# Nanobody mutations against a Desulfovibrionaceae Hpt domain protein

Target, an Hpt domain-containing protein: MTSAPILDTAFGLRCVAGNEMLYRKLLAKFMTQQGNVVAAVQQALNEGDAGQAHALIHTLKGVSASLGLIRLSETARDMDARFKAGGDMTPLLPRLAEHLNETLQRVAVFLRPEA

Starting nanobody, numbered sequentially: QVQLVESGGGLVQAGGSLRLSCAVSGRTLSELVMGWFRQAPGKEREFVAGIDGSGGTAYVADSAKGRFTISRDNAKNSVYLQMDSLKPEDTALYYCAAVVIDDDDVDLGGNPYSYWGQGTQVTVSS

Co-folded model of the target and the binder:
Amino acid sequence: MTSAPILDTAFGLRCVAGNEMLYRKLLAKFMTQQGNVVAAVQQALNEGDAGQAHALIHTLKGVSASLGLIRLSETARDMDARFKAGGDMTPLLPRLAEHLNETLQRVAVFLRPEA
Amino acid sequence: QVQLVESGGGLVQAGGSLRLSCAVSGRTLSELVMGWFRQAPGKEREFVAGIDGSGGTAYVADSAKGRFTISRDNAKNSVYLQMDSLKPEDTALYYCAAVVIDDDDVDLGGNPYSYWGQGTQVTVSS
């Protein structure tokens, strides 16, 4: 089984026409805005608000795909598709949490000011 | 606050050409990264081409590489998408979009681009 890459910077840079400064700013914003998304999705599901849980996943799918966070975006896409098919997203939360944690760690390394 | 107005769409035969324009107001191009996106019926919006207004670096998505060229005219504060060798699968609503390079308060909202035009229709007949 071949896993998708966690961070594909060449793909993510396409979104911003190769502007690395902007790409790095957007990745930093992703960490602050999406860093707790799994907890937010779990909270929405616990409260019976499946619509809110789905909205959070849909946002995560879009932003992660745009930034080249491929492994995370694929899991979000699977959850989005499961919801649209009338299924319960809850069984996929552990995988989403694992992929989010991997993604945050990899993005943090990429953002370090190393030459 | 950035306003974007697309123009230049229309009906064209396969193999033909169109040039899309995006007039920008509210900010100068040097403050922005500009992108062209398209959405065909029943499909998700996809990136087509982008240009960094500060440095002029351009990128074209693989599906359009060799056929589409993105350019800018800073004097007119406008961005262009030259589309050559058009195919029926290029039929879509084309959007101009922008992101401000130095905006620390951006809300990602599912897409890094914060500003969008209303779109211009491109239809390629066989």
């Amino acid at each position: 089984m071949t896993s998708a890459p966690i961070l594909d910077t060449a793909f993510g840079l396409r979104c911003v026409a190769g502007n690395e400064m902007l790409y790095r700013k957007l990745l930093a914003k992703f960490m602050t805005q999406q860093g707790n998304v799994v907890a937010a999705v779990q909270q929405a599901l616990n409260e019976g608000d499946a619509g809110q849980a789905h909205a959070l996943i849909h946002t995560l799918k879009g932003v992660s795909a745009s930034l080249g966070l491929i492994r995370l975006s694929e899991t979000a896409r699977d959850m989005d598709a499961r919801f649209k098919a009338g299924g319960d997203m809850t069984p996929l939360l552990p995988r989403l949490a694992e992929h989010l944690n991997e993604t945050l760690q990899r993005v943090a390394v990429f953002l370090r000011p190393e030459a | 606050q950035v306003q974007l107005v697309e123009s230049g769409g229309g009906l064209v035969q396969a193999g033909g050409s169109l040039r899309l324009s995006c007039a920008v107001s509210g900010r100068t191009l040097s403050e922005l990264v500009m992108g062209w996106f398209r959405q065909a019926p029943g499909k998700e919006r996809e990136f087509v081409a982008g240009i960094d207004g500060s440095g002029g670096t351009a990128y074209v998505a693989d599906s359009a590489k060799g056929r589409f060229t993105i350019s800018r005219d800073n004097a007119k504060n406008s961005v262009y998408l030259q589309m050559d060798s058009l195919k029926p699968e290029d039929t879509a609503l084309y959007y101009c979009a922008a992101v401000v390079i130095d905006d620390d308060d951006v809300d990602l909202g599912g897409n890094p681009y914060s500003y969008w035009g209303q779109g211009t229709q491109v239809t390629v007949s066989s």

The site was mostly helical. The binder's CDR1 and CDR2 faced target R14 to L22, including loop residues A17 and N19, while CDR3 lay across target K25 to Q33 and V63 to L67. All structures and outcomes here are predictions, with no measured binding behind them. Each design was built on, and compared with, the best so far, called the reference.

## 1. G110P

Per the model, binding after G110P moved upward from the start, making this design the reference. In CDR3, proline kept glycine's backbone hydrogen bond with target V63 and added packing against target H58 and T59. Its ring may also have steadied the loop.

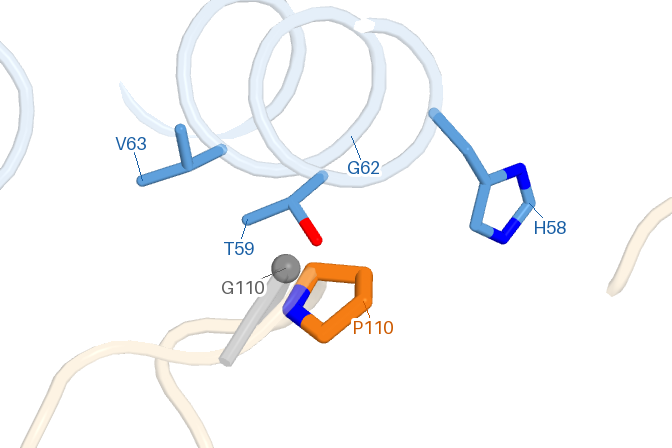
G110P near target H58, T59, G62 and V63, with the old side chain gray, the new one orange and target residues blue. Only one of the repeated predictions is pictured each time, with dashes for its possible hydrogen bonds; only those that persist from model to model count as bonds in the text.

## 2. P110S

Predicted binding verdict, P110S in the binder: steady. Serine preserved the backbone bond to target V63 but gave up the packing on H58 and T59, suggesting that packing was dispensable. The reference kept proline.

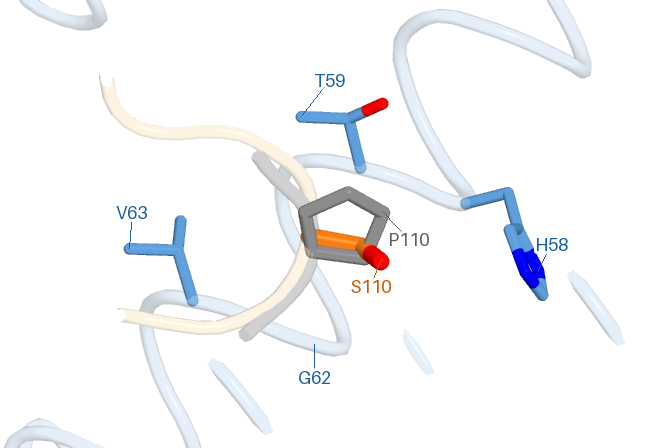
P110S near target H58, T59, G62 and V63.

## 3. D52G

With D52G, binding was expected to be poorer. The CDR2 aspartate had packed against target N19 and hydrogen-bonded to it, whereas glycine only grazed target A17. Losing a polar partner for the N19 amide was the likely cost.

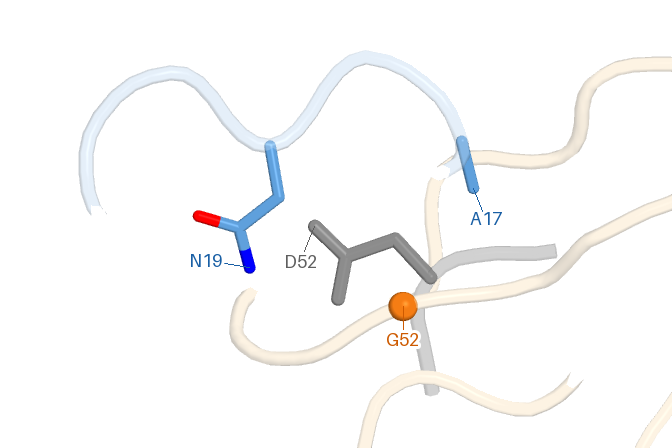
D52G near target A17 and N19.

## 4. I51F+V99M

Modelled binding after I51F+V99M moved neither up nor down, so the reference stood. Either residue at CDR2 position 51 just brushed target A17. In CDR3, methionine retained valine's contact with target L22 and also reached V16, without a net benefit for the pair.

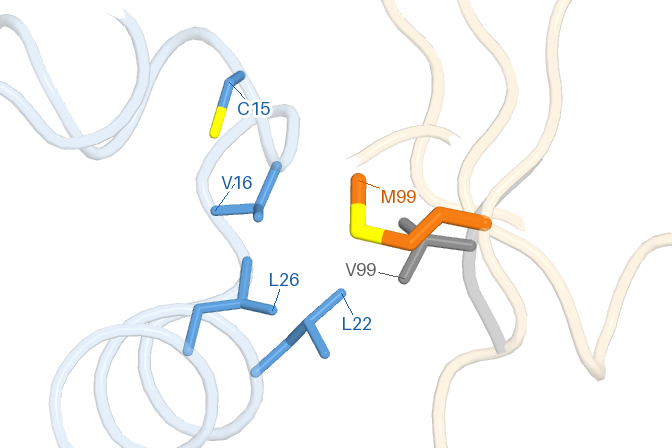
V99M near target C15, V16, L22 and L26.

## 5. G50F+T57I

The predicted verdict on G50F+T57I was much worse binding. Both CDR2 positions had lightly touched target A17, and the variant could not be placed reliably. A phenyl ring may not have fitted where glycine sat, though T57I could also have been responsible.

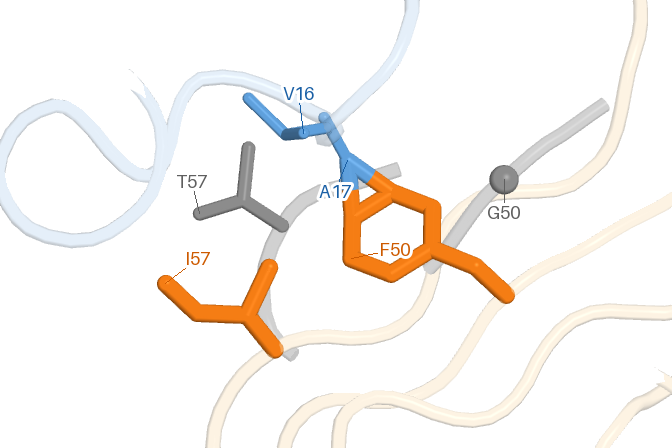
G50F+T57I near target V16 and A17.

## 6. P110G+P112L

With P110G+P112L, binding was likely to be poorer. Glycine lost the backbone bond to target V63 and the packing on H58 and T59. Leucine at CDR3 position 112 kept proline's contacts with target L26 and S66 and added L67. Design 1 pointed to glycine as the liability, although removing both prolines may have loosened the loop further.

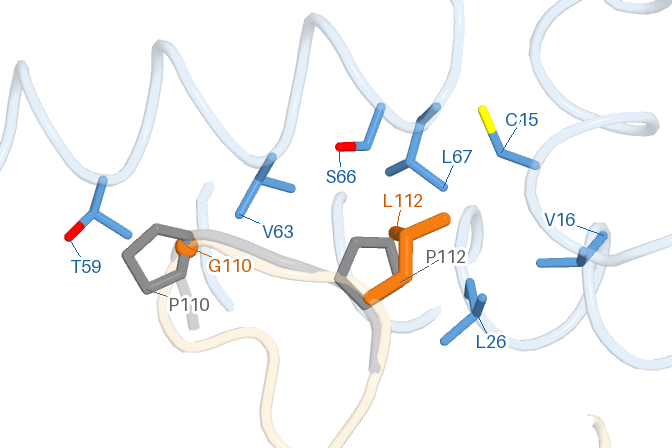
P110G+P112L near target C15, V16, L26, T59, V63, S66 and L67.

## 7. V99F+L108Q

Per the model, binding after V99F+L108Q fell sharply, and no dependable pose emerged. Binder V99 had rested on target L22, while L108 in CDR3 had packed against target K29, F30 and V63. Extra bulk at the first site or a polar amide at the largely hydrophobic second could have been to blame.

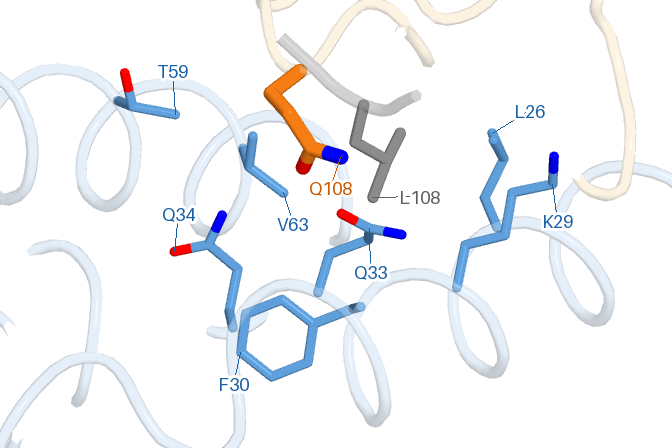
L108Q near target L26, K29, F30, Q33, Q34, T59 and V63.

## 8. G109T+P112L

Predicted verdict for G109T+P112L: improved, and this became the reference. Threonine, like the CDR3 glycine it replaced, only skimmed target V63, while leucine again added target L67. Binder L108 gained target L26, and P110 traded target T59 for G62 and a backbone hydrogen bond to S66. The loop seemed to settle better on the hydrophobic surface, but neither mutation was tested alone.

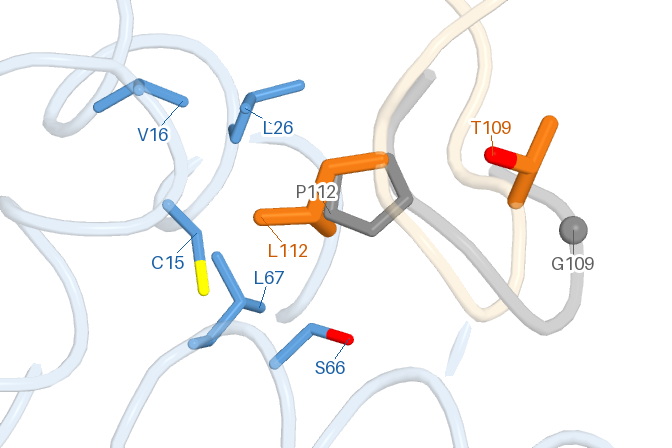
G109T+P112L near target C15, V16, L26, S66 and L67.

## 9. V99F

With V99F alone, binding was expected to be far poorer. Phenylalanine still packed against target L22, but binder L108 and L112 both lost target L26, and binder V33 lost target N19. The rigid ring probably displaced its neighbours, whereas flexible methionine had been tolerated in design 4.

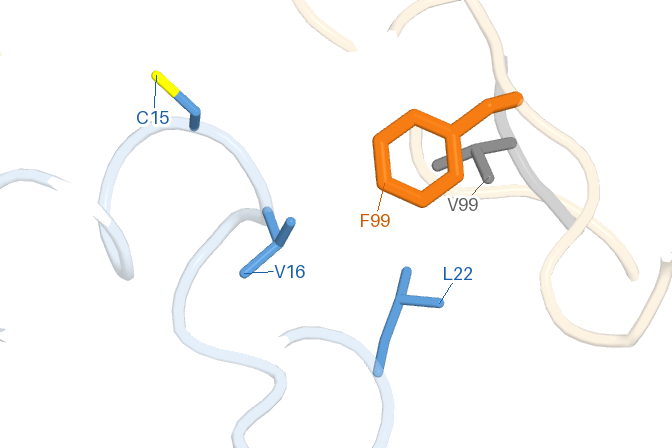
V99F near target C15, V16 and L22.

## 10. D52Y+D107T

Modelled binding after D52Y+D107T moved downward. Tyrosine packed on target N19 without aspartate's hydrogen bond, while CDR3 position 107 stayed in marginal contact with target Q33. As with D52G, the missing bond was a plausible cause, although D107T may have contributed.

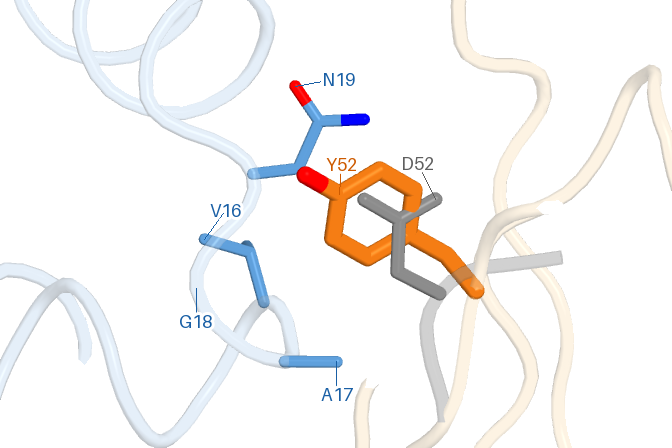
D52Y near target V16, A17, G18 and N19.

## 11. V33P+Y113K

The computed verdict on V33P+Y113K was far worse binding, with no trustworthy pose. V33 in CDR1 had packed against target V16, N19 and L22. Y113 in CDR3 had rested on target C15 and hydrogen-bonded to its backbone. Proline may have distorted the binder's backbone, or lysine may have put a charge where an aromatic ring fitted.

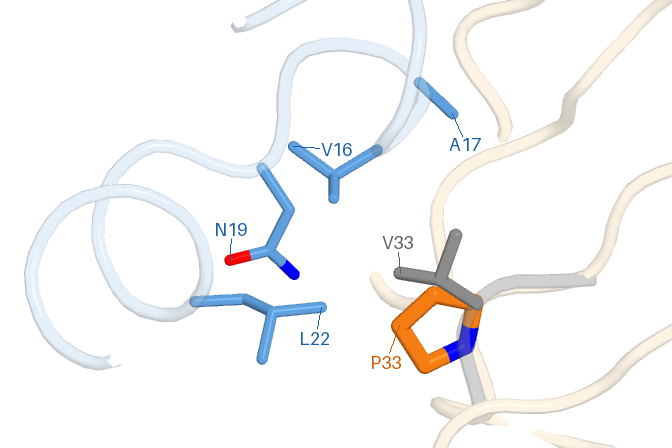
V33P, laid onto the earlier design's pose, near target V16, A17, N19 and L22.

## 12. D103E+L112S

With D103E+L112S, predicted binding was much poorer and the binder's placement uncertain. D103 in CDR3 had hardly touched target K25, and glutamate kept its charge. The likelier cause was small, polar serine, which could not replace leucine's packing against target L26, S66 and L67.

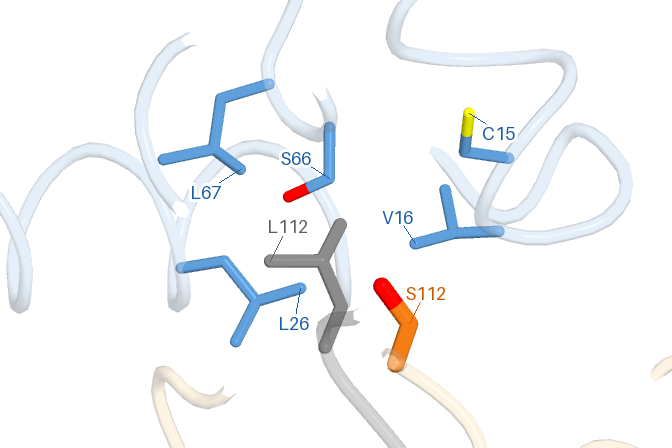
L112S near target C15, V16, L26, S66 and L67.

## 13. D52S+D107Y

Per the model, binding after D52S+D107Y dropped steeply, leaving no reliable pose to inspect. The pair removed the aspartate bonded to target N19 and put a large ring near target Q33. The decline exceeded that with D52G, so the tyrosine may have added to it.

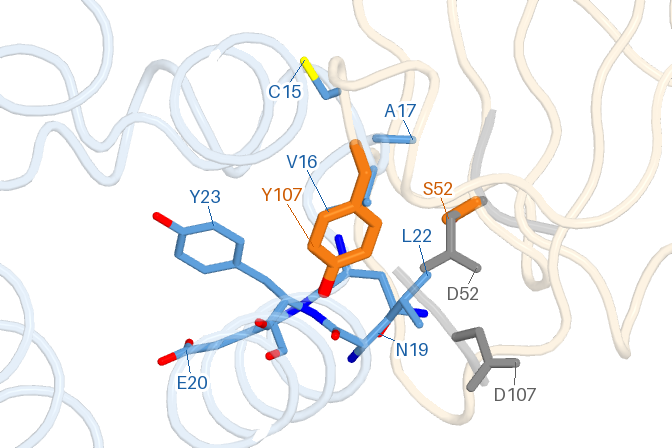
D52S+D107Y, laid onto the earlier design's pose, with target C15, V16, A17, N19, E20, L22 and Y23.

## 14. V33M+Y59N

Predicted verdict for V33M+Y59N: worsened. Methionine kept valine's contacts with target V16, N19 and L22. In CDR2, asparagine retained target A17 and hydrogen-bonded to the R14 backbone, but lost tyrosine's packing on R14 and G18. Binder V99 also lost target L22, and Y113 its packing on target C15. The new bond apparently did not make up for these losses.

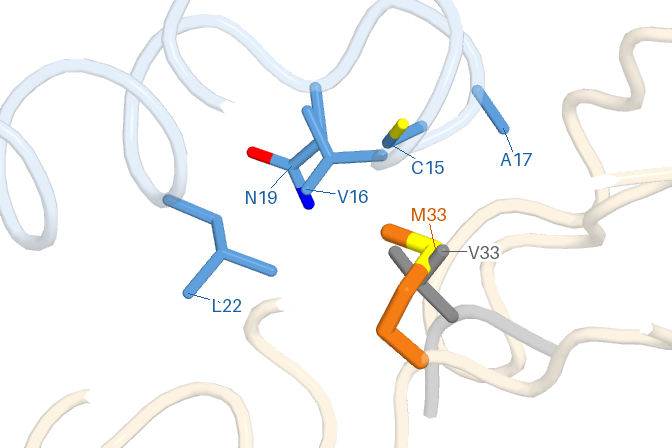
V33M near target C15, V16, A17, N19 and L22.

## 15. G50N+V106Y

With G50N+V106Y, binding was expected to be better, and this design became the reference. Where glycine had grazed target A17, asparagine packed against it and hydrogen-bonded to the backbone of target R14 and C15, a role suited to a compact amide. In CDR3, tyrosine turned valine's glancing contact with target L26 into packing. Either or both could have supplied the gain.

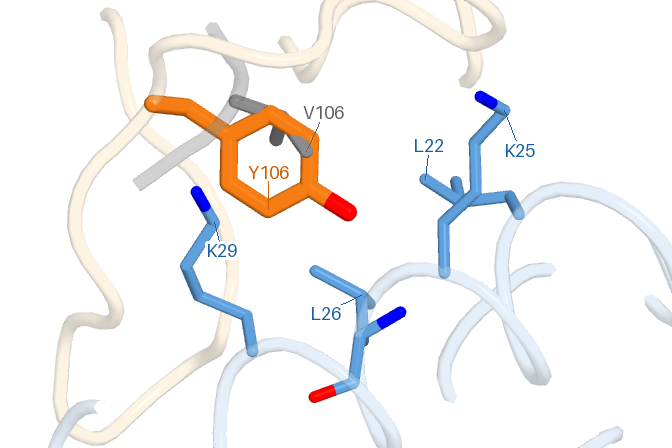
V106Y near target L22, K25, L26 and K29.

## 16. T109S+P110L

Modelled binding after T109S+P110L moved downward, so the reference stood. Position 109 remained peripheral, with serine brushing target Q33 and T59. Leucine made no lasting target contact, giving up proline's packing on target G62 and backbone bond to S66, and binder L108 lost target L26. A change in loop shape was a plausible explanation.

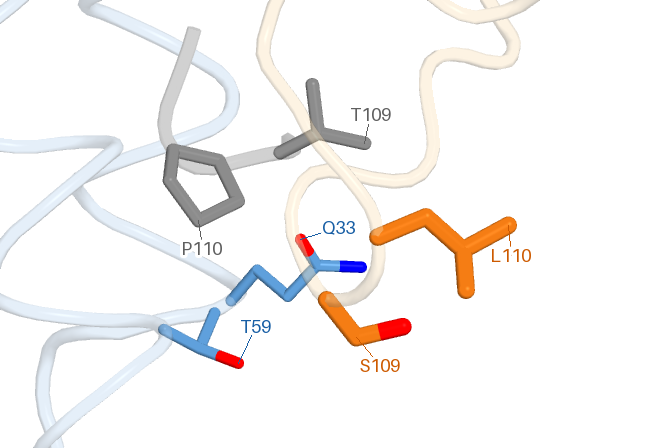
T109S+P110L, with the old binder laid onto the new pose, near target Q33 and T59.

## The final design and the target's preferences

Design 15 was the overall best, carrying G50N+V106Y+G109T+G110P+P112L. It was predicted to bind far better than the start, with a confidently modelled interface.

Final sequence: QVQLVESGGGLVQAGGSLRLSCAVSGRTLSELVMGWFRQAPGKEREFVANIDGSGGTAYVADSAKGRFTISRDNAKNSVYLQMDSLKPEDTALYYCAAVVIDDDDYDLTPNLYSYWGQGTQVTVSS

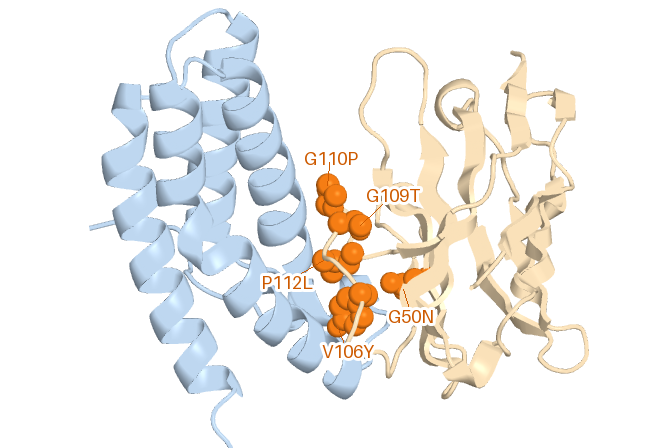
The final complex, with the target pale blue, the binder pale orange and side chains that differ from the start as orange spheres.

The predictions favored hydrophobic CDR3 side chains over target L26, F30, V63 and L67, supplied by binder Y106, L108 and L112. Binder position 110 did best with proline, or in one comparison serine, making a backbone bond to the nearby helix. Against target V16 and L22, modest nonpolar residues such as valine suited binder positions 33 and 99.

Around target R14 to N19, the predictions favored compact hydrogen-bonding residues, binder N50 and D52, flanked by tyrosines at 59 and 113. Binder E44, D102 and D104 formed salt bridges with target lysines, but were never varied.

The clearest changes to avoid, each tested alone, were phenylalanine at binder position 99 and glycine at 52 or 110. On the weaker evidence of paired mutations, the predictions also disfavored a bulky ring at 50, polar residues at 108 or 112, leucine at 110, proline at 33 and replacing either flanking tyrosine.